# A helical minibinder on a nuclear transport factor 2 family protein

The starting design is an 89-residue helical minibinder that lays its helix 4 across the target, with helix 1 alongside. The target is a nuclear transport factor 2 family protein from Eubacteriales, possibly a single domain of it. All structures and binding changes here come from a computational model, and none has been observed experimentally.

Target: MPEPEVIRVLKRHGNAMGSMDPDFIAADYAEDAVVLCNLVDKPAVGRAEIRDMIAEILKMNVINFSEDPDAPEEDKEVAQDIAAGEYALHIFENRGAGMKGIETYCVRNDKIVFESAVITIL

Starting binder: GEEKLREKMYEVAAMFLEEAGASLEELNEIFENVDDLEEIAEKLRDLFEKELAKAPESKRPLLEFQSAIFIFNSRKAIRKLKKEKKKKQ

Folding the sequences together gives this model.
């Protein structure tokens, strides 16, 4: 069974997040996409506002440290995706970073058109 | 190397505390009195936990997320430096 479009786009988006580049990351979103996220008070409406939200979230982390593929098991992220049509639920936990998240996405025409995210510090 | 990582850790930590409206006094004490980067990272985590709890409510979720990622990435960089030192021995 071919991989659902929503899952393929989420995998691409996960890789884009690794770039730490707000413009590259925002390119995954449709021009009129909406993002709701508990880390910020104001929703982001449209790709430009989404890019700015991503930049703000990443602002302090642009002075970054390289990946460590030999990281301890507790530092590795555990994730699950559940897809239904154009929608997907993404659940993740990173015990080393002390956080977990629940995200819901809607994907159309190879772009994210909606995202909600609740990120919790443990 | 190690000195550059130390400088970056101070720079970013100072930005967090300033954004939270906190004094840099404890940060400076940590960096003046501790040489070991692992110990610095642990003391920074404790300092952020204390000071970000005092931050304005509207800023707190983002600052807590950002500081958690910063500590996590700092620990990764420290482990990488230790691994590279062992390869040179």
């Amino acid at each position: 069974m071919p991989e659902p479009e929503v899952i393929r786009v989420l995998k691409r988006h996960g890789n884009a997040m690794g770039s730490m580049d707000p413009d590259f990351i925002a390119a995954d979103y449709a021009e009129d996409a909406v993002v709701l996220c508990n880390l910020v008070d104001k929703p982001a409406v449209g790709r430009a506002e989404i890019r700015d939200m991503i930049a703000e979230i990443l602002k302090m982390n642009v002075i970054n440290f390289s990946e460590d593929p030999d990281a301890p098991e507790e530092d590795k992220e555990v994730a699950q995706d559940i897809a239904a049509g154009e929608y997907a639920l993404h659940i993740f936990e990173n015990r080393g970073a002390g956080m977990k998240g629940i995200e819901t996405y809607c994907v159309r025409n190879d772009k994210i058109v909606f995202e909600s995210a609740v990120i919790t510090i443990l | 190397g190690e000195e550059k990582l130390r400088e970056k850790m101070y720079e970013v930590a100072a930005m967090f505390l300033e954004e939270a409206g906190a004094s840099l006094e404890e940060l400076n004490e940590i960096f003046e009195n501790v040489d070991d980067l692992e110990e610095i990272a642990e003391k920074l985590r404790d300092l952020f936990e204390k000071e970000l709890a005092k931050a304005p409510e509207s800023k707190r979720p983002l600052l807590e997320f950002q500081s958690a990622i910063f500590i996590f990435n700092s620990r990764k960089a420290i482990r990488k430096l230790k691994k590279e030192k062992k390869k040179k021995q």

Early in helix 4, binder Pro61, Leu62, Phe65 and Ile69 cover a hydrophobic patch formed by target Leu39, Ile57, Met99 and Ile119. Binder Phe72 rests against target Asp75, Asn94, Gly96 and Ala97. Farther along, binder Arg75, Arg79 and Lys83 form salt bridges in an acidic region made of target Asp68, Asp70 and Asp75. From helix 1, binder Met15, Phe16 and Glu19 gather around target Met60.

Each variant carries two binder substitutions and is compared with the parent, the best design up to that point.

## The two ends of helix 4

What happens if Phe72→Thr is combined with Lys83→Glu?

Prediction: binding is far weaker, and the model cannot place the binder with confidence. Threonine is probably too short to cover the surface that the ring occupied near target Gly96 and Ala97. Glutamate puts a negative charge where lysine paired with target Asp70. Either could account for the loss.

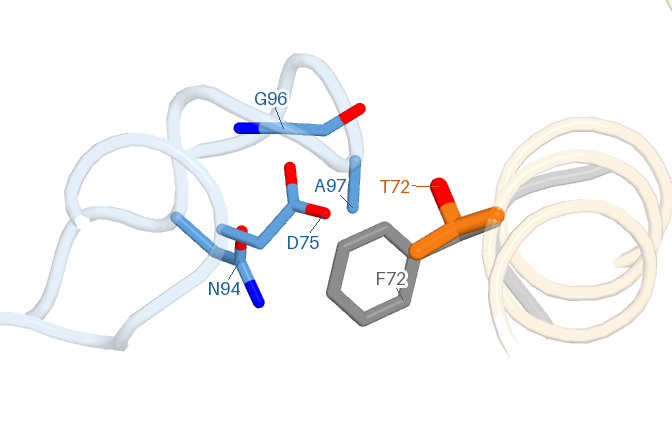
Phe72→Thr laid onto the parent's pose, with the old side chain gray, the new one orange, and target Asp75, Asn94, Gly96 and Ala97 blue. Here and below, any dashes link polar atoms that lie close in one sampled model; only those that persist from model to model count as bonds in the text.

How does the binder fare with Ser58→Ile and Ala77→Gln?

Prediction: the pair is expected to hurt. Serine only grazed target Asp41, whereas isoleucine presses against it, and a hydrocarbon is probably a poor neighbour for a carboxylate. Binder position 77 has no lasting contact in either form. Binder Ile69 picks up target Gly98, but binder Pro61 leaves target Leu39.

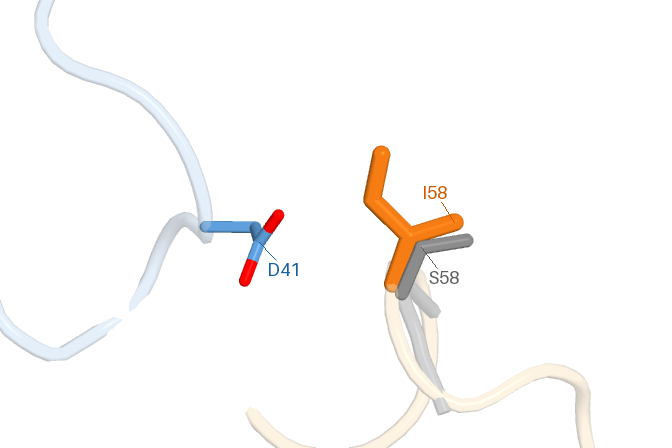
Ser58→Ile beside target Asp41, with the parent laid onto the new pose.

## Around target Met60 and Met99

What do Val12→Met and Lys76→Arg do to the complex?

Prediction: binding is essentially unchanged. Methionine reaches target Met60, with which valine had no steady contact. Arginine keeps lysine's contact with target Asp68, adds target Ile63 and Phe65, and hydrogen-bonds to the backbone of target Ser66. The binder also shifts, and its Gln66 loses a hydrogen bond to the backbone of target Ile57. New contacts need not add up to a net gain.

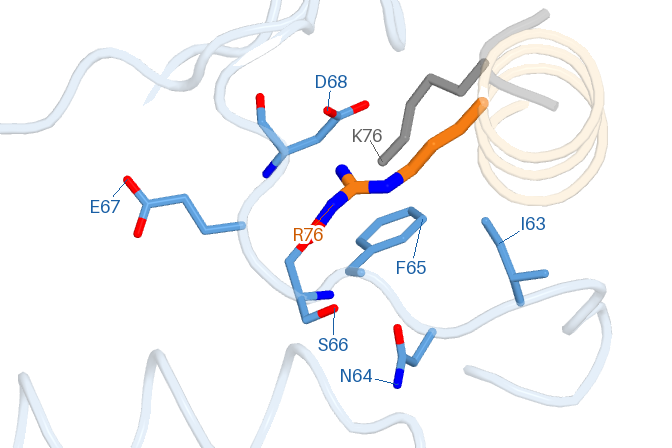
Lys76→Arg along the target stretch from Ile63 to Asp68.

And if the substitutions are Phe16→Val and Gln66→Trp?

Prediction: this variant is inferior by the score. Valine still touches target Met60, though it has less surface to offer. Tryptophan lies against target Met60 and Ile63, giving up glutamine's hydrogen bonds to the backbone of target Glu56 and Ile57. The bulky ring may fit poorly here, and a new salt bridge from binder Lys80 to target Asp68 does not rescue the variant.

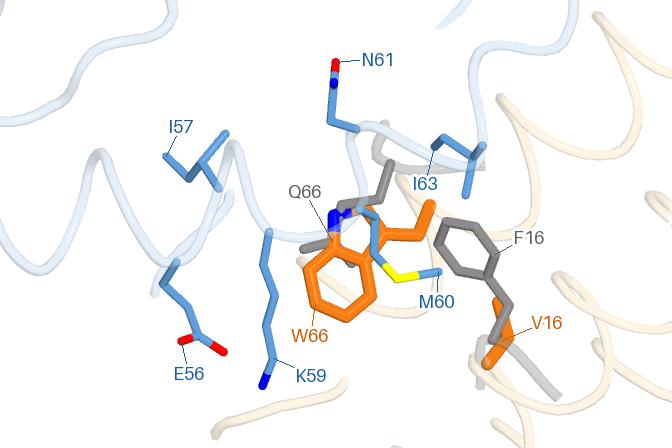
Gln66→Trp and Phe16→Val near target Glu56, Ile57, Met60 and Ile63.

Where do Glu2→Lys and Ile69→Met lead?

Prediction: they strengthen binding, and this variant becomes the parent. Binder position 2 stays off the interface. Methionine meets target Met99 as isoleucine did, and its flexible, unbranched chain may settle there more easily, though the credit cannot be divided. Binder Glu64 now touches target Ile121, while binder Gln66 gains target Met60 and loses its bond to the backbone of target Ile57.

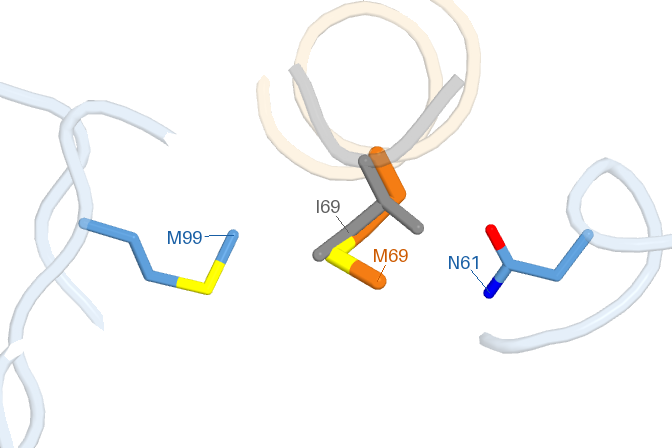
Ile69→Met with target Asn61 and Met99.

## Helix 4 along the target's strands

What follows from Glu64→Leu together with Phe72→Arg?

Prediction: the complex is greatly destabilized. Leucine does not keep glutamate's contact with target Ile121. Arginine abandons the site that the ring filled, touching target Gly98 and hydrogen-bonding to the backbone of target Leu122. Binder Arg79 loses its salt bridge with target Asp75, and binder Met15 leaves target Met60. A flexible, charged chain seems a poor stand-in for the flat ring.

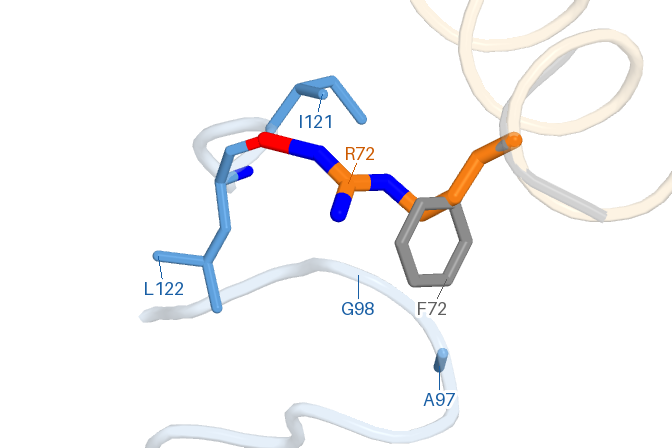
Phe72→Arg near target Ala97, Gly98, Ile121 and Leu122, with the parent laid onto the new pose.

What is the effect of two aromatic rings, Glu64→Tyr and Ala68→Phe?

Prediction: binding is weaker. Both rings contact target Ile121, but so did the residues they replace. Meanwhile binder Met15 parts from target Met60, binder Phe72 from target Asn94, and binder Lys80 from target Ser66. The added bulk may prop the helix away from its other partners.

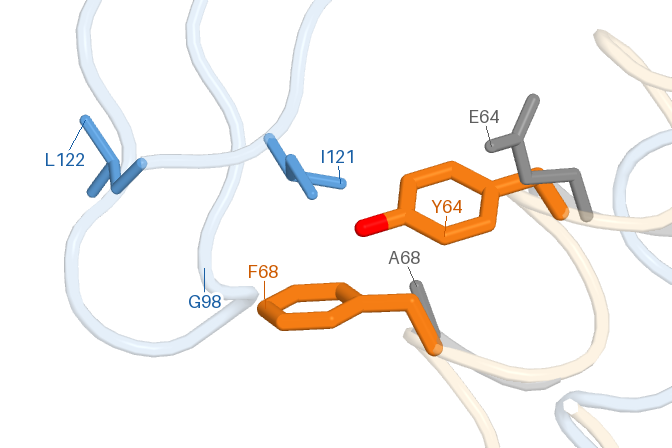
Ala68→Phe and Glu64→Tyr by target Gly98, Ile121 and Leu122, with the parent laid onto the new pose.

How does the interface respond to Glu19→Phe and Asn73→Arg?

Prediction: the variant is far inferior by the score. Phenylalanine removes a like-charge approach to target Glu56, but also a salt bridge with target Lys59 and a contact with target Met60. Asparagine only brushed target Asn61 and Ile63, whereas arginine hydrogen-bonds to the backbone of target Val62 and Ile63. The binder moves, and its Met15, Glu64 and Phe65 lose target Met60, Ile121 and Ile57, respectively. The new bonds may come at the price of the original fit.

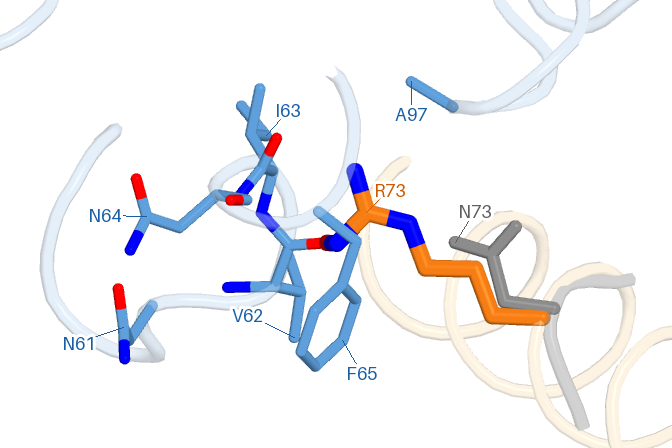
Asn73→Arg among target Asn61 to Phe65 and Ala97, with the parent laid onto the new pose.

What should we expect from Met15→Leu with Phe65→Lys?

Prediction: binding is much weaker, with no reliable placement of the binder. In the parent, binder Phe65 sits among target Leu39, Ile57, Met99, Ile119 and Ile121. Burying a charge there would be costly, so lysine is the likelier cause. Leucine is a milder change at the contact with target Met60, but is not tested alone.

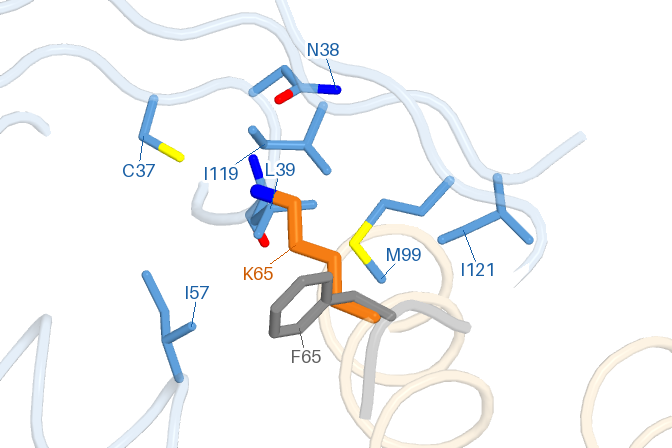
Phe65→Lys laid onto the parent's pose, among target Leu39, Ile57, Met99, Ile119 and Ile121.

What about Glu64→Val and Lys83→Tyr?

Prediction: they are expected to hurt badly, and the binding position becomes uncertain. Tyrosine cannot replace lysine's salt bridges to target Asp68 and Asp70. Valine, replacing the residue beside target Ile121, branches close to the backbone and suits a helix less well. Both changes may contribute.

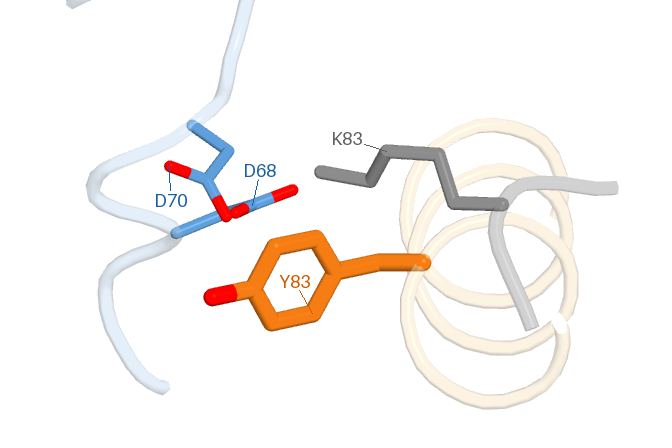
Lys83→Tyr with target Asp68 and Asp70.

How do the adjacent substitutions Glu64→Pro and Phe65→Ile play out?

Prediction: they strongly destabilize the complex, and no dependable pose emerges. Proline lacks a backbone NH and may distort helix 4 beside target Ile121. Isoleucine is hydrophobic, but may not span the patch from target Leu39 to Ile119 as the ring did. With proline present, we cannot tell whether isoleucine alone would be tolerated.

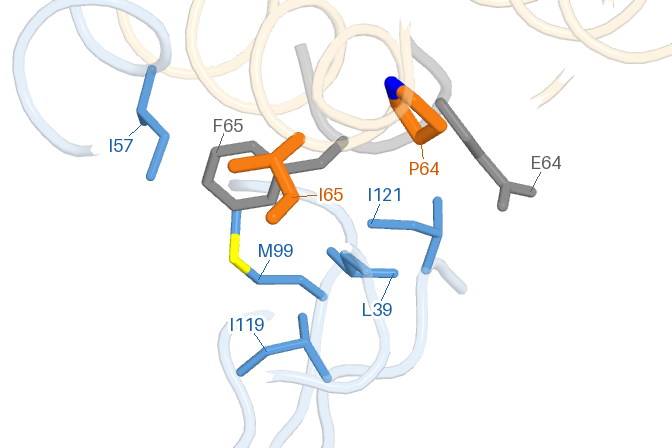
Phe65→Ile and Glu64→Pro near target Leu39, Ile57, Met99, Ile119 and Ile121.

## The target loop from Met60 to Ile63 and its surroundings

What comes of Leu5→Met and Leu63→Asn?

Prediction: binding is sharply weakened, and the model settles on no clear arrangement. Binder Leu5 lay against target Ile63, while binder Leu63 scarcely reached target Met60. These modest contacts do not explain so large a loss. Asparagine might disturb the binder's own packing.

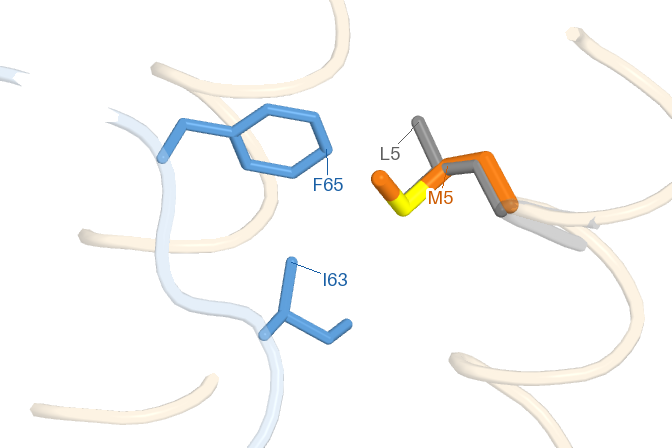
Leu5→Met laid onto the parent's pose, near target Ile63 and Phe65.

What happens with Lys8→Trp and Met69→Glu?

Prediction: this variant is greatly inferior by the score, and its docking is in doubt. Glutamate brings a charge to the contact with target Met99, where nonpolar isoleucine and methionine both fit, and shedding its water would probably be costly. Tryptophan may also crowd target Ile63, which lysine touched.

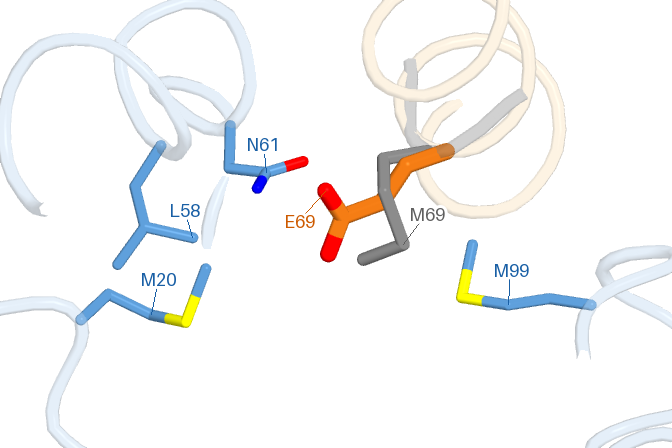
Met69→Glu laid onto the parent's pose, near target Met20, Leu58, Asn61 and Met99.

How does the design respond to Phe31→Tyr and Gln66→Asn?

Prediction: the pair is expected to help, and both substitutions are carried forward. Binder position 31, in helix 2, makes no regular contact with the target before or after. Asparagine keeps glutamine's contact with target Met60 but drops the hydrogen bond to the backbone of target Glu56. That bond therefore seems dispensable, although the contacts do not explain the gain.

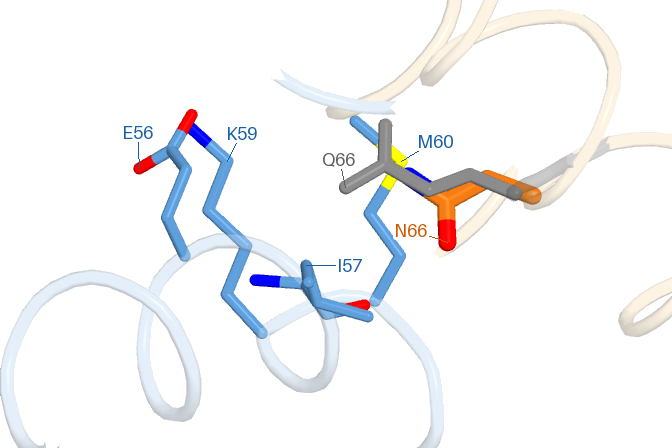
Gln66→Asn beside target Glu56, Ile57, Lys59 and Met60.

What do we get from Phe72→Tyr and Ser74→Leu?

Prediction: binding is far weaker, and the model is unsure where the binder goes. Tyrosine adds only a hydroxyl, but the site by target Asp75, Asn94, Gly96 and Ala97 may have no room for it. Leucine adds bulk where serine just skimmed target Ile63. Every replacement of binder Phe72 so far accompanies a large predicted loss, though always with a second substitution.

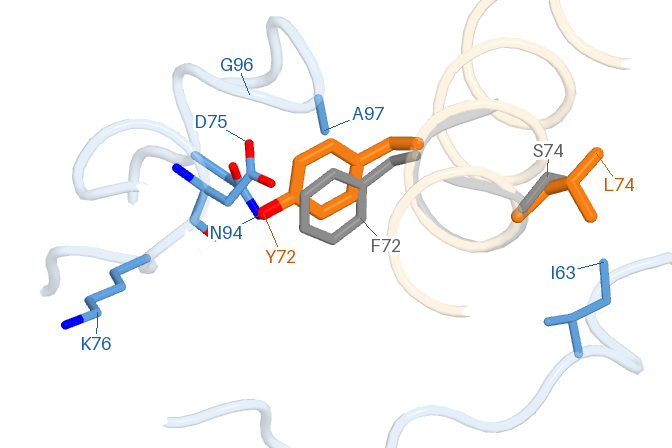
Phe72→Tyr and Ser74→Leu laid onto the parent's pose, near target Ile63, Asp75, Asn94, Gly96 and Ala97.

Where does Glu64→Ala with Asn66→Gln leave the design?

Prediction: binding is about the same, and the parent stays. Alanine still touches target Ile121, which suggests that this contact needs neither a charge nor a long chain. Glutamine keeps target Met60 and restores the hydrogen bond to the backbone of target Glu56. Either both changes matter little or their effects cancel.

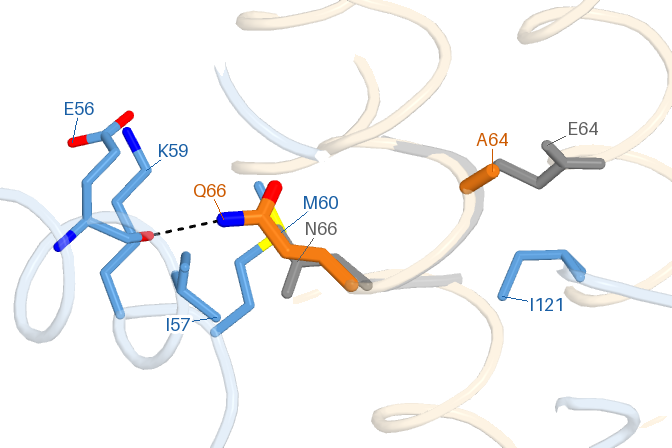
Asn66→Gln and Glu64→Ala with target Glu56, Ile57, Met60 and Ile121.

## The rim of the interface

What is the result of Glu19→Phe paired with Arg79→His?

Prediction: the complex is heavily destabilized, with no trustworthy pose. Phenylalanine again forfeits the salt bridge to target Lys59. Histidine is shorter than arginine and mostly uncharged, so it is unlikely to keep the salt bridges to target Asp68 and Asp75. Charge pairing probably suffers on both helices.

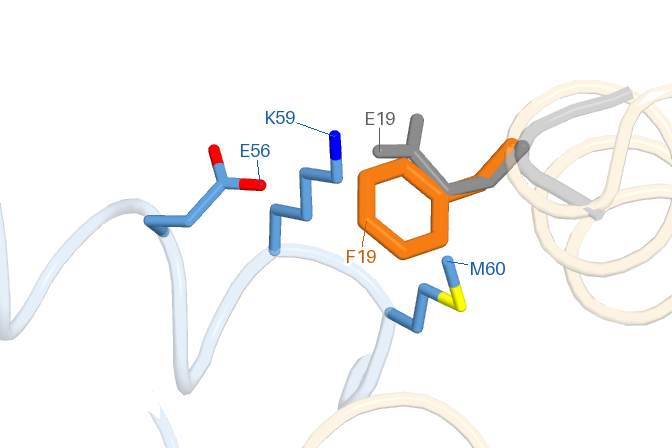
Glu19→Phe laid onto the parent's pose, beside target Glu56, Lys59 and Met60.

How do Asn66→Met and Arg75→His affect binding?

Prediction: they weaken it greatly. Methionine contacts target Ile63, whereas asparagine contacted target Met60. Histidine loses the slight touch that arginine had on target Gly96. The binder repositions: helix 1 gains contacts with target Phe65, but binder Met15 and Glu19 leave target Met60, and binder Leu62 leaves target Leu39. Like tryptophan earlier, a larger hydrophobic residue at binder position 66 may disturb the fit.

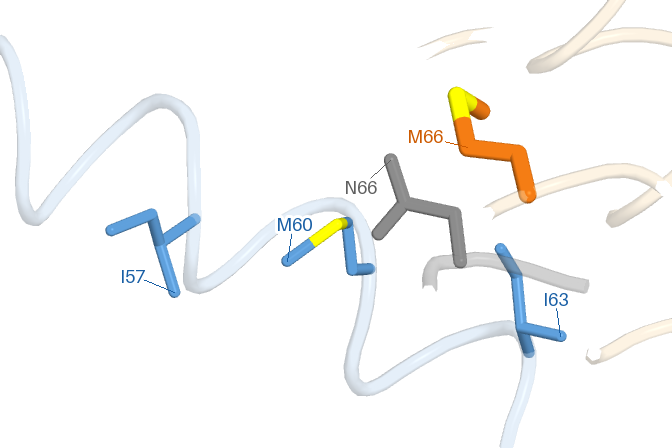
Asn66→Met near target Ile57, Met60 and Ile63.

What do the two amides of Ser58→Asn and Glu64→Gln bring?

Prediction: the variant is superior by the score and replaces the parent. Asparagine, like serine, only grazes target Asp41, and glutamine keeps the contact with target Ile121. Removing a negative charge near a hydrophobic residue on an acidic target may help, but alanine also removed it with no net gain in its pairing. Binder Arg79 even loses its salt bridge to target Asp68, so the contacts leave the cause open.

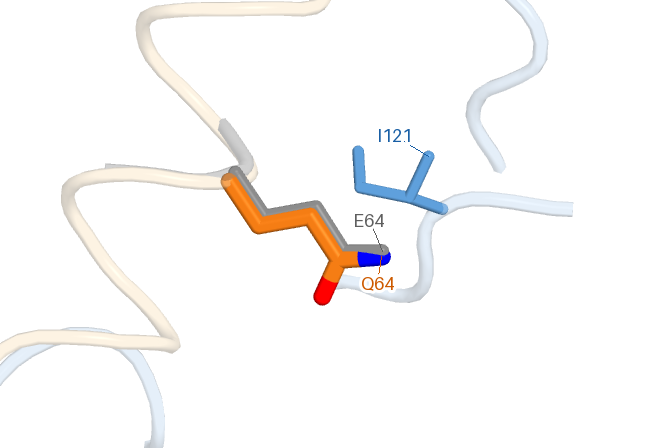
Glu64→Gln beside target Ile121.

## The interface as a whole

That last variant is the best overall. It carries Glu2→Lys, Phe31→Tyr, Ser58→Asn, Glu64→Gln, Gln66→Asn and Ile69→Met. Its predicted binding is far stronger than that of the starting design, and the model is confident in its interface.

Final binder: GKEKLREKMYEVAAMFLEEAGASLEELNEIYENVDDLEEIAEKLRDLFEKELAKAPENKRPLLQFNSAMFIFNSRKAIRKLKKEKKKKQ

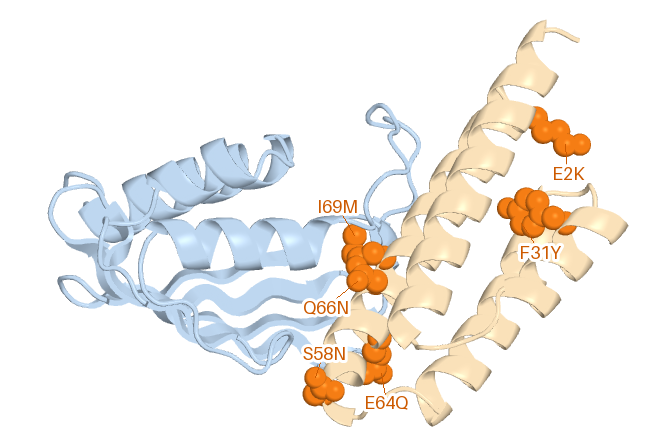
The final complex, with the target pale blue, the binder pale orange, and the side chains that differ from the start as orange spheres.

The predictions favor a hydrophobic stripe along binder helix 4: Leu62 and Phe65 on the patch around target Leu39 and Ile57, Met69 on target Met99, and Phe72 by target Gly96 and Ala97. From helix 1, binder Val12 and Met15 rest on target Met60. Around this core, they favor complementary charges, with binder Glu19 facing target Lys59, binder Arg75 and Arg79 facing target Asp75, and binder Lys83 facing target Asp68 and Asp70. Modest, uncharged polar side chains suit binder positions 58, 64 and 66.

Because the substitutions come in pairs, each preference is an inference. The predictions argue against charges at binder positions 65, 69 and 72, replacing either of those two phenylalanines, proline at 64, and trading away the charges at 19, 79 or 83. They also disfavor large hydrophobic side chains at 64, 66 and 68, where the gains tend to be offset by contacts lost elsewhere.